# Mutating an antibody Fv against a translation elongation factor-like protein

The target was a translation elongation factor-like protein from Chloroflexota, possibly a single domain of it.

Target sequence: METYIGVVTHYYNHLGVAVLALSGELKAGDVVHLRGHSTDFYQEARSIEIHHHQVEMGRPGEDIALKVLGPVHEGDKVFLAPEATPTDPAEIDEQWLDEWAR

Starting Fv, with the heavy chain (HC) and light chain (LC) each numbered sequentially: VH: QVQLQQSGPELVKPGVSVKISCKASGYTFTDYNIYWVKQRPGQGLEWIGWIDPKNGETKYNEKFKGKATLTADTSSSTASMQLSSLTSEDSAVYFCARLYQERLDYWGQGTSVTVSS VL: DIVLTQSPASLAVSLGQRATISCRASESLDYFLDDYLNWYQQKPGQPPKLLIYRASSLRSGIPARFSGSGSRTDFTLTINPVEADDVATYYCQQGLSDAVTFGSGTKLEIK

Co-folded model of the target and the binder:
């Protein structure tokens, strides 16, 4: 069961950092599902930052920064996926390219 | 299948300009910044600048401001670098590379520029 | 600018032995619980090839005899065992700043 917890509002190509506007709680270590038109992968939220400071939790109504393993776009949705296994970073690199190249 | 295909070698006279192209394929061109790197014969790697194809934003190494101009054409998935007022110091191999997060994961084959009188 | 000091400048190693290359950064490369130092291999007439990213992550398709270690300012690339195909120049590169910088390179030779 996946729970909607936020949306990507900005993505910085440098370092692959996404800004999320949260509508649900996100704790460091949670597994999230990032989904959009060309985005579909699972990752652990290993660290969360607010105003360049690491925090243990992001709360509804907060904007947080999260390092993401693959490209995301404004409007991509973020779901809490506690039972999912994070996608292998190598698979994100390979599958993303294969899907697009087709 | 990610490929960055650069334009061919250039042999030019001092004082002219040259434009090097870097055509991307196999991925979403606008999702990744393109970096440009200079390598003189027998020397190391030197960052020139980058361009964000999504919006045309650029950043230059201060050493190359006024020398290099970076552009991108999203309709042809091509990044370009123009080098102006060439001197013998500009003789080098120039690479384009794709930035994936923190790393340059795919590189063009390089374009040799030789400035001779 | 983040300065990367690579050592040694050149290294000769027997086939089957271990090669160790050092890279030191002028400031910590730690961000979001990772260290943003990458390693590249470059053979003559070829572009650099990414080997290791974020200090210790092996790029898909790179042989496991390549490994990276270290944190903050001190990093090491290890090649064990060294094979003939490893004759190349190796560069470290910091990716913490969007104004990337490279180490001066280490040339590996077989003795």
């Amino acid at each position: 069961m996946e729970t909607y917890i936020g949306v990507v509002t900005h993505y910085y190509n440098h370092l692959g950092v996404a800004v999320l506007a949260l509508s649900g709680e996100l704790k460091a270590g949670d597994v999230v599902h990032l989904r959009g038109h060309s985005t579909d992968f699972y990752q652990e939220a290993r660290s969360i930052e607010i105003h360049h400071h690491q925090v243990e939790m992001g709360r509804p109504g907060e904007d947080i920064a999260l390092k993401v393993l693959g490209p995301v776009h404004e409007g991509d949705k973020v779901f809490l996926a506690p039972e999912a296994t994070p996608t292998d970073p190598a698979e994100i690199d390979e599958q993303w390219l294969d899907e697009w190249a087709r | 299948q990610v490929q960055l295909q650069q334009s061919g070698p250039e042999l030019v006279k001092p004082g002219v300009s040259v434009k090097i192209s870097c055509k991307a394929s196999g991925y979403t061109f606008t999702d990744y910044n393109i970096y440009w790197v200079k390598q003189r014969p027998g020397q190391g790697l030197e960052w020139i600048g980058w361009i964000d194809p999504k919006n045309g934003e650029t950043k230059y190494n201060e050493k190359f401001k006024g020398k290099a101009t970076l552009t991108a054409d999203t309709s042809s998935s091509t990044a370009s670098m123009q080098l102006s007022s060439l001197t013998s110091e500009d003789s080098a191999v120039y690479f384009c590379a794709r930035l994936y997060q923190e790393r340059l994961d795919y590189w063009g084959q390089g374009t040799s520029v030789t400035v001779s009188s | 600018d983040i300065v990367l000091t690579q050592s040694p400048a050149s290294l000769a190693v027997s086939l089957g032995q271990r090669a160790t290359i050092s890279c030191r950064a002028s400031e910590s490369l730690d961000y979001f619980l990772d260290d943003y130092l990458n390693w590249y291999q470059q053979k003559p007439g070829q572009p650099p090839k990414l080997l290791i990213y974020r200090a210790s992550s092996l790029r898909s398709g790179i042989p496991a005899r390549f490994s990276g270690s270290g944190s903050r300012t001190d990093f090491t690339l290890t090649i064990n065992p060294v094979e003939a195909d490893d004759v190349a120049t190796y560069y470290c590169q910091q990716g913490l700043s969007d104004a990337v910088t490279f180490g001066s390179g280490t040339k590996l030779e077989i003795k």

None of these binders was made or tested, and every structure and binding effect is a computed prediction.

## HC D31V

The starting design, which served as the template, was changed by HC D31V, and predicted binding was severely impaired. HC Asp31, in CDR-H1, had packed against target Pro71 and formed a hydrogen bond to target His73. A valine side chain cannot make that bond, which may explain the loss, although the variant could not be placed reliably on the target.

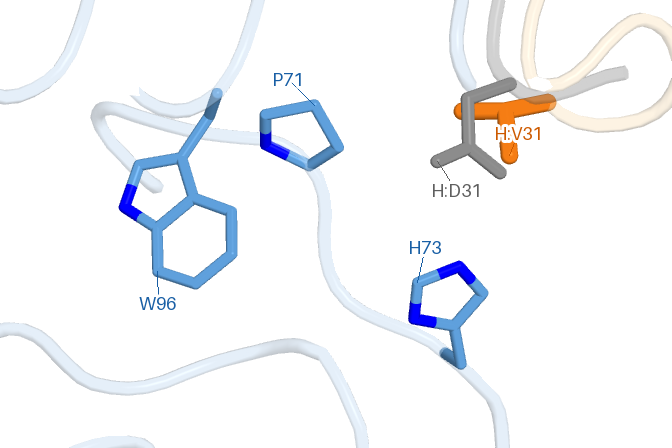
HC D31V near target Pro71, His73 and Trp96, with the old side chain in gray, the new one in orange and target residues in blue. Only one of the repeated predictions is pictured each time, with dashes for its possible hydrogen bonds; only those that persist from model to model count as bonds in the text.

## HC Y27F

HC Y27F yielded a binder predicted to be roughly equivalent to the template. HC Tyr27, in CDR-H1, had no persistent contact with the target, and phenylalanine only grazed target Trp100. The deleted hydroxyl evidently contributed little, and the template was unchanged.

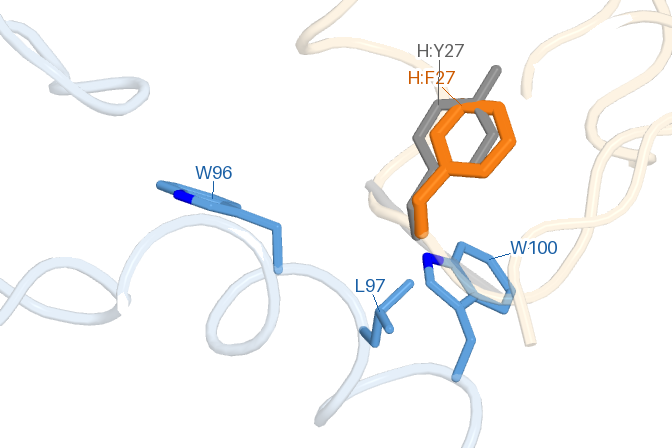
HC Y27F with target Trp96, Leu97 and Trp100.

## HC E102F

The HC E102F variant was predicted to bind far less tightly than the template. HC Glu102, in CDR-H3, had formed a salt bridge with target Lys67. The mutation both removed the charge and introduced a bulky ring, and with no trustworthy model of the complex, these effects could not be separated.

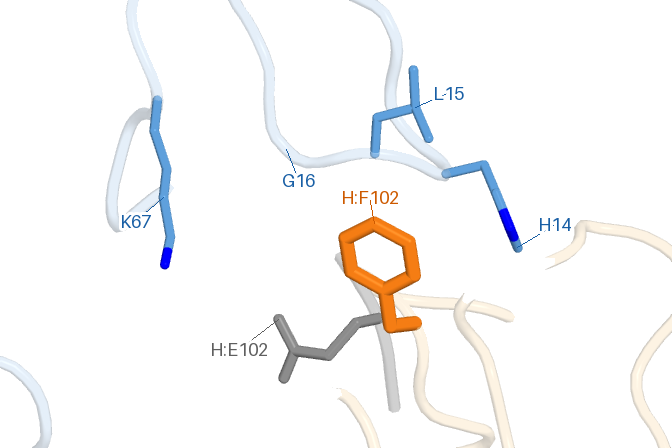
HC E102F with target His14, Leu15, Gly16 and Lys67.

## HC D31A

With HC D31A, the binder was expected to bind much more weakly than the template. No dependable pose emerged. Alanine is small enough to make crowding unlikely, so the result pointed toward the loss of the aspartate's own contacts with target His73 and Pro71.

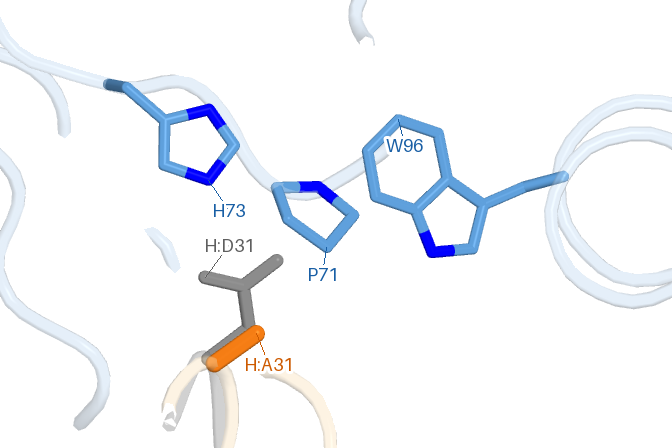
HC D31A, laid onto the template's pose, with target Pro71, His73 and Trp96.

## HC G26F

For HC G26F, the prediction was essentially no change in binding. HC Gly26, in CDR-H1, had made no lasting target contact, and the new ring merely brushed target Leu97. It probably buried too little surface to matter, and it was not retained.

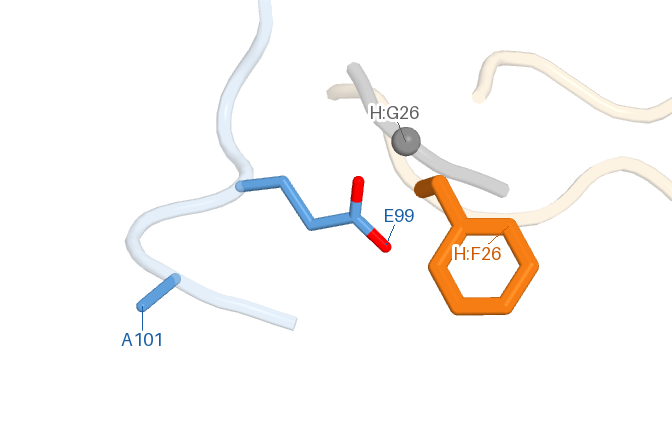
HC G26F with target Glu99 and Ala101.

## HC T30L

The HC T30L mutation left predicted affinity about where it was. Neither threonine nor leucine at this CDR-H1 position engaged the target consistently. The added hydrophobic surface apparently had no partner, and the template kept threonine.

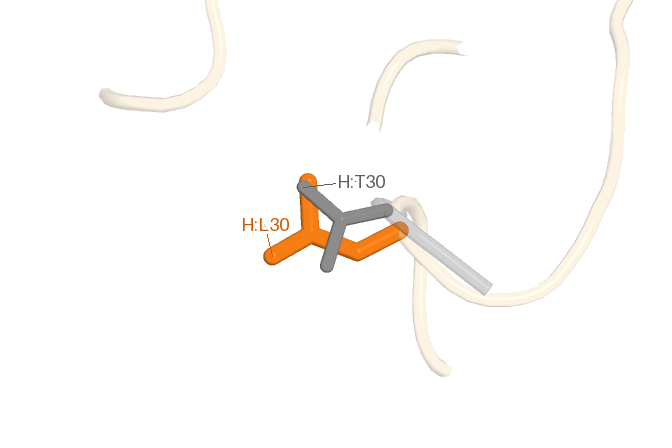
HC T30L, with no target residue close enough to be drawn.

## HC D31F

The binder was changed by HC D31F, and predicted binding was impaired. The penalty was smaller than with valine or alanine, but an uncertain pose left that difference unexplained. Nonpolar side chains of three sizes had now fallen short of HC Asp31, consistent with a need for its polar contact with target His73.

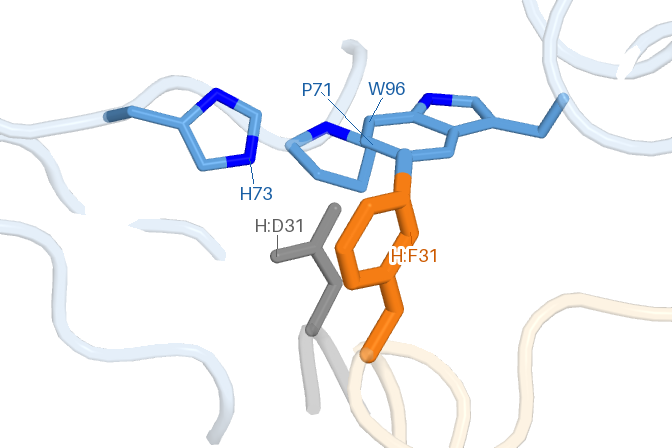
HC D31F with target Pro71, His73 and Trp96.

## LC D98H

LC D98H gave a looser predicted binder than the template. LC Asp98, in CDR-L3, had packed against target His14 and shared a hydrogen bond with it involving the backbone. A larger, mostly neutral ring may have suited this spot less well than a short acid, but the variant's placement was too uncertain to show how.

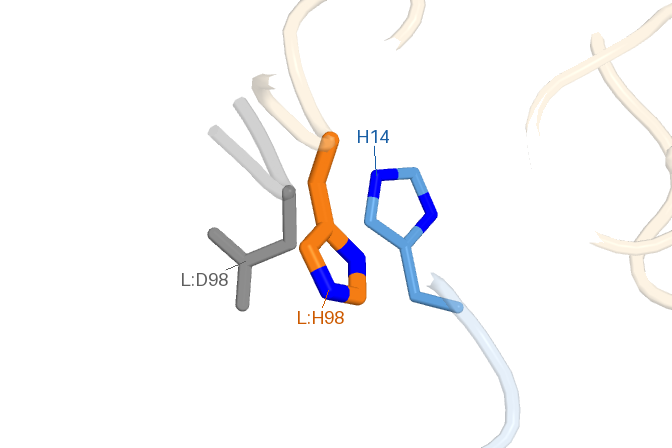
LC D98H beside target His14.

## LC G95R

The LC G95R variant bound far less tightly than the template in the prediction. LC Gly95, in CDR-L3, had only lightly touched target His14 and Leu15. No reliable complex was obtained with arginine. Glycine takes little room and allows backbone angles that other residues resist, and either property could have mattered.

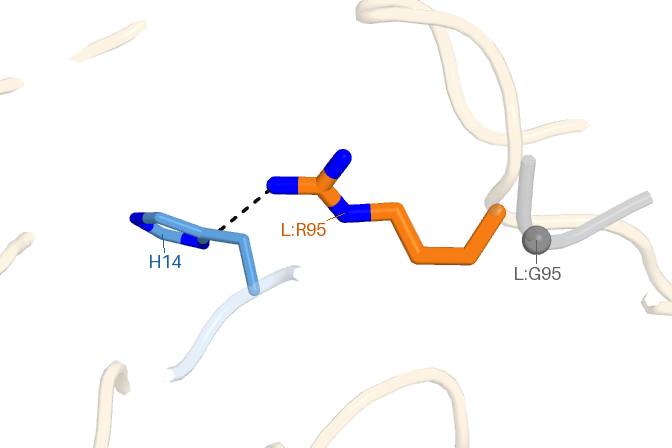
LC G95R beside target His14.

## LC L33S

With LC L33S, computed binding was much weaker than the template's. LC Leu33, in CDR-L1, had rested against target Ser47. Small, polar serine would cover less of that strand and might support the loop less well, though the variant gave no credible pose to confirm this.

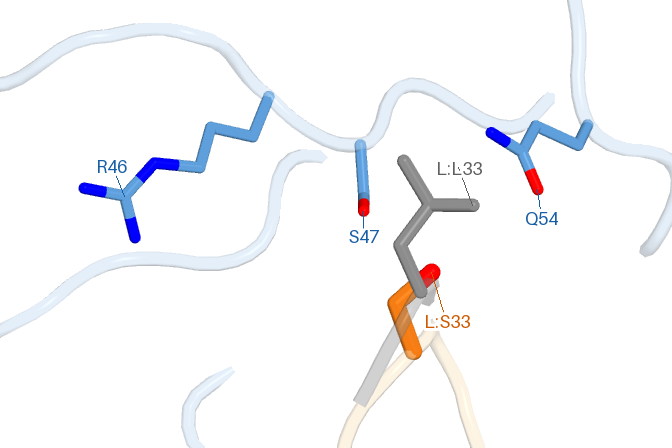
LC L33S with target Arg46, Ser47 and Gln54.

## HC Y32L

HC Y32L was predicted to reduce binding. HC Tyr32, in CDR-H1, had packed against target Pro71, whereas leucine lay against target Trp96, which HC Tyr100 now also contacted.

Meanwhile, hydrogen bonds were lost from HC Asp31 to target His73, from HC Tyr100 to the backbone of target Leu69, and from HC Gln101 to the backbone of target Val68. The new packing apparently did not make up for this disruption, and the starting design remained the template.

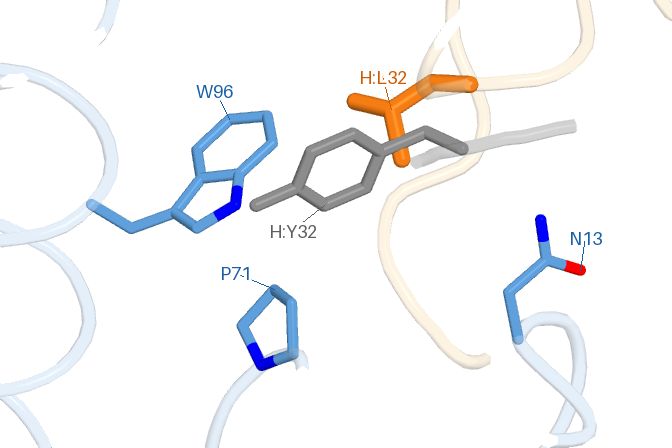
HC Y32L with target Asn13, Pro71 and Trp96.

## LC F32R

The LC F32R mutation greatly boosted predicted affinity. LC Phe32, in CDR-L1, had lain across target Ser47, Glu49, Ala65, Leu66 and Lys67. Arginine still packed against target Ser47, Glu49 and Lys67, but added a salt bridge to Glu49. It also formed hydrogen bonds to the Ser47 side chain and the backbones of Ser47 and Ala65, and a backbone hydrogen bond with Lys67. Nearby, LC Asp34 gained a salt bridge to target Lys67.

This patch of strands offered polar groups that a phenyl ring could only cover. Arginine probably suited it because its long stem preserved packing while its charged tip paired with those groups. The variant became the template.

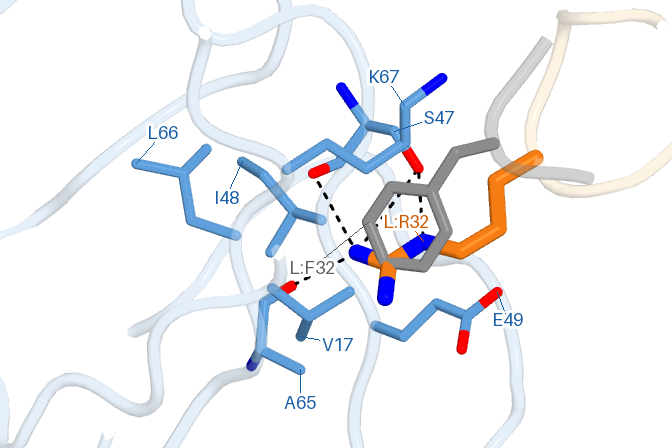
LC F32R with target Val17, Ser47, Ile48, Glu49, Ala65, Leu66 and Lys67.

## LC Y31K

The new template was changed by LC Y31K, and a large loss of predicted binding followed. LC Tyr31, in CDR-L1, had packed against target Leu15, whereas lysine scarcely reached target Glu49.

The binder shifted on the target. HC Gln101 exchanged its packing and backbone hydrogen bond with target Leu15 for contacts with target Leu69, and LC Arg32 lost its bond to the backbone of target Ser47. The aromatic ring therefore seemed to help position both chains.

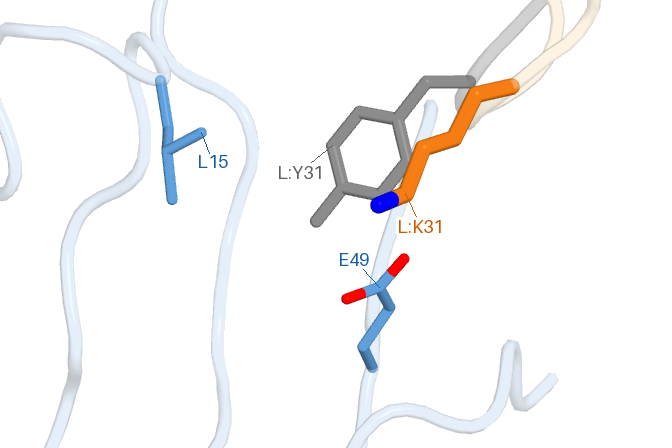
LC Y31K with target Leu15 and Glu49.

## LC G95S

LC G95S yielded a much looser binder in the model. In this template LC Gly95 made a backbone hydrogen bond with target His14, and serine kept it. The losses lay in CDR-L1, where LC Arg32 gave up its packing and backbone hydrogen bond with target Lys67, and LC Leu33 no longer packed against target Arg46. Even a small side chain appeared to disturb the neighboring loop, so glycine stayed.

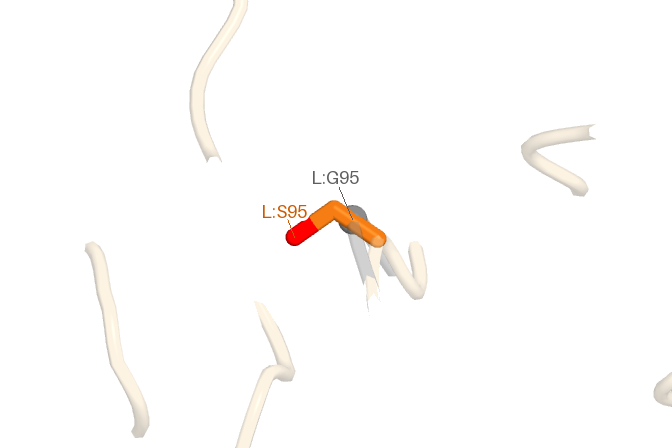
LC G95S, with no target residue near enough to be shown.

## LC Y31H

The LC Y31H variant was expected to bind far less tightly than the template. Histidine lost the tyrosine's packing against target Leu15 and made only glancing contact with target Lys67. LC Arg32 also lost its hydrogen bonds to target Ser47 and Ala65. As with lysine, the result suggested that a large, fairly hydrophobic ring was needed to cover the leucine and hold the adjacent arginine in place.

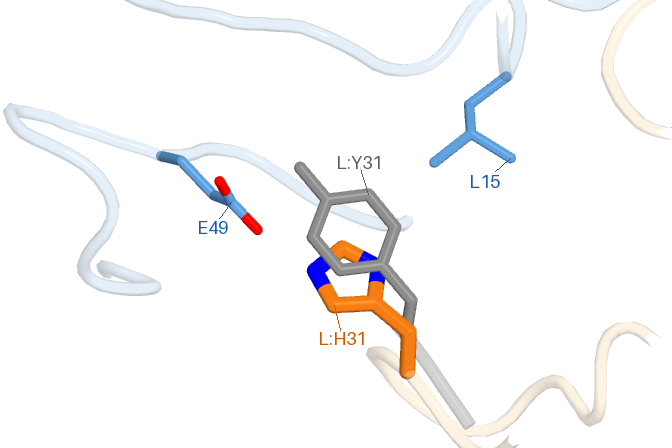
LC Y31H with target Leu15 and Glu49.

## LC G95W

With LC G95W, predicted binding was much weaker than the template's. Glycine's backbone bond with target His14 could not be followed in the variant, which had no dependable pose. Charged, small and aromatic replacements had all been costly, implying that the position had little room for a side chain or relied on glycine's backbone freedom.

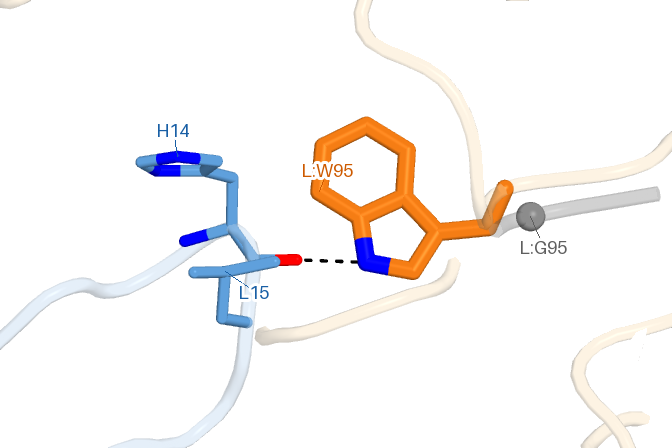
LC G95W with target His14 and Leu15.

## HC N33E

For HC N33E, the prediction was enhanced binding. HC Asn33, in CDR-H1, had been hydrogen-bonded to target Asn13 in the starting design but was only marginally in contact in the current template. Glutamate restored a hydrogen bond, plausibly through its longer reach, and HC Leu99 and HC Gln101 gained backbone hydrogen bonds with the same asparagine.

HC Tyr32 lost its packing against target Pro71, but a potentially repulsive approach between LC Arg54 and target Lys67 also disappeared. The mutation was carried forward with LC F32R in the new template.

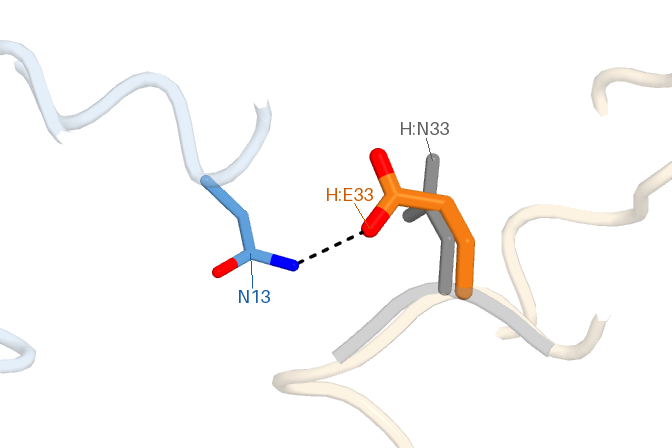
HC N33E beside target Asn13.

## HC E102A

The HC E102A mutation raised predicted affinity. In this template HC Glu102 no longer paired with target Lys67 and only skimmed target Leu15. With alanine, the position formed a backbone-to-backbone hydrogen bond with target His14. HC Gln101 traded its corresponding bond with target Leu15 for one with target Asn13, and LC Tyr31 gained packing and a backbone hydrogen bond with target Lys67. Packing was lost between HC Val2 and target Leu97, and between HC Tyr100 and target Asp93.

Trimming an underused charged side chain probably let CDR-H3 settle against the target loop. The earlier penalty for phenylalanine could have reflected its bulk, or the salt bridge that still existed in that template. Alanine was retained.

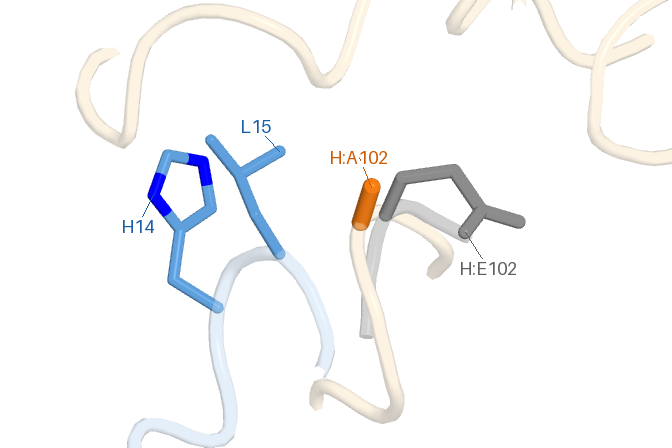
HC E102A with target His14 and Leu15.

## The final design

The best design overall combined HC N33E + E102A with LC F32R. It was predicted to bind far better than the starting design, and its interface was modelled with confidence.

Final sequence: VH: QVQLQQSGPELVKPGVSVKISCKASGYTFTDYEIYWVKQRPGQGLEWIGWIDPKNGETKYNEKFKGKATLTADTSSSTASMQLSSLTSEDSAVYFCARLYQARLDYWGQGTSVTVSS VL: DIVLTQSPASLAVSLGQRATISCRASESLDYRLDDYLNWYQQKPGQPPKLLIYRASSLRSGIPARFSGSGSRTDFTLTINPVEADDVATYYCQQGLSDAVTFGSGTKLEIK

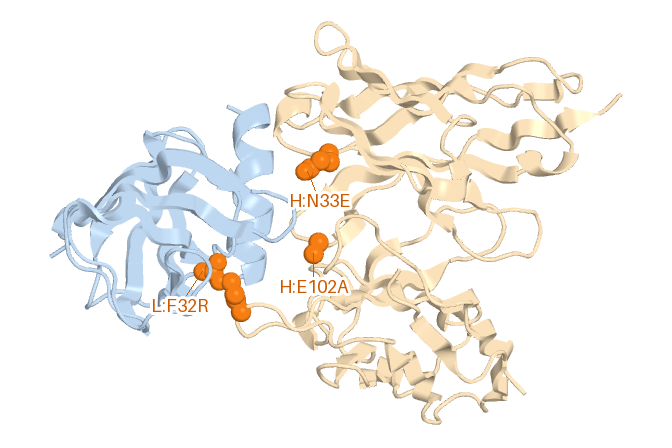
The final complex, with the target in pale blue, the binder in pale orange and the side chains that differ from the start as orange spheres.

## What the target wants from a binder

On the strands bearing target Ser47, Glu49, Ala65 and Lys67, the predictions favored a long, positive hydrogen-bond donor, supplied by LC Arg32. Beside it they favored a large aromatic residue at LC 31 over target Leu15, and leucine over serine at LC 33. LC Asp34 complemented target Arg46 and Lys67.

At the loop of target Asn13, His14 and Leu15, the predictions favored close backbone contact. That meant glycine at LC 95, aspartate over histidine at LC 98, glutamate at HC 33 to reach Asn13, and a small residue at HC 102 once its salt bridge had lapsed.

Around target Pro71 and His73, the predictions favored keeping HC Asp31 and Tyr32. HC Tyr100 and Gln101 bonded to the backbone of target Leu69 and Val68, respectively, and HC Arg103 paired with target Asp93, although these three binder positions were never varied.

The changes to avoid were nonpolar residues at HC 31, leucine at HC 32, phenylalanine at HC 102, lysine or histidine at LC 31, and side chains at LC 95. More hydrophobic residues at HC 26, 27 and 30, which made little or no target contact, offered no predicted benefit.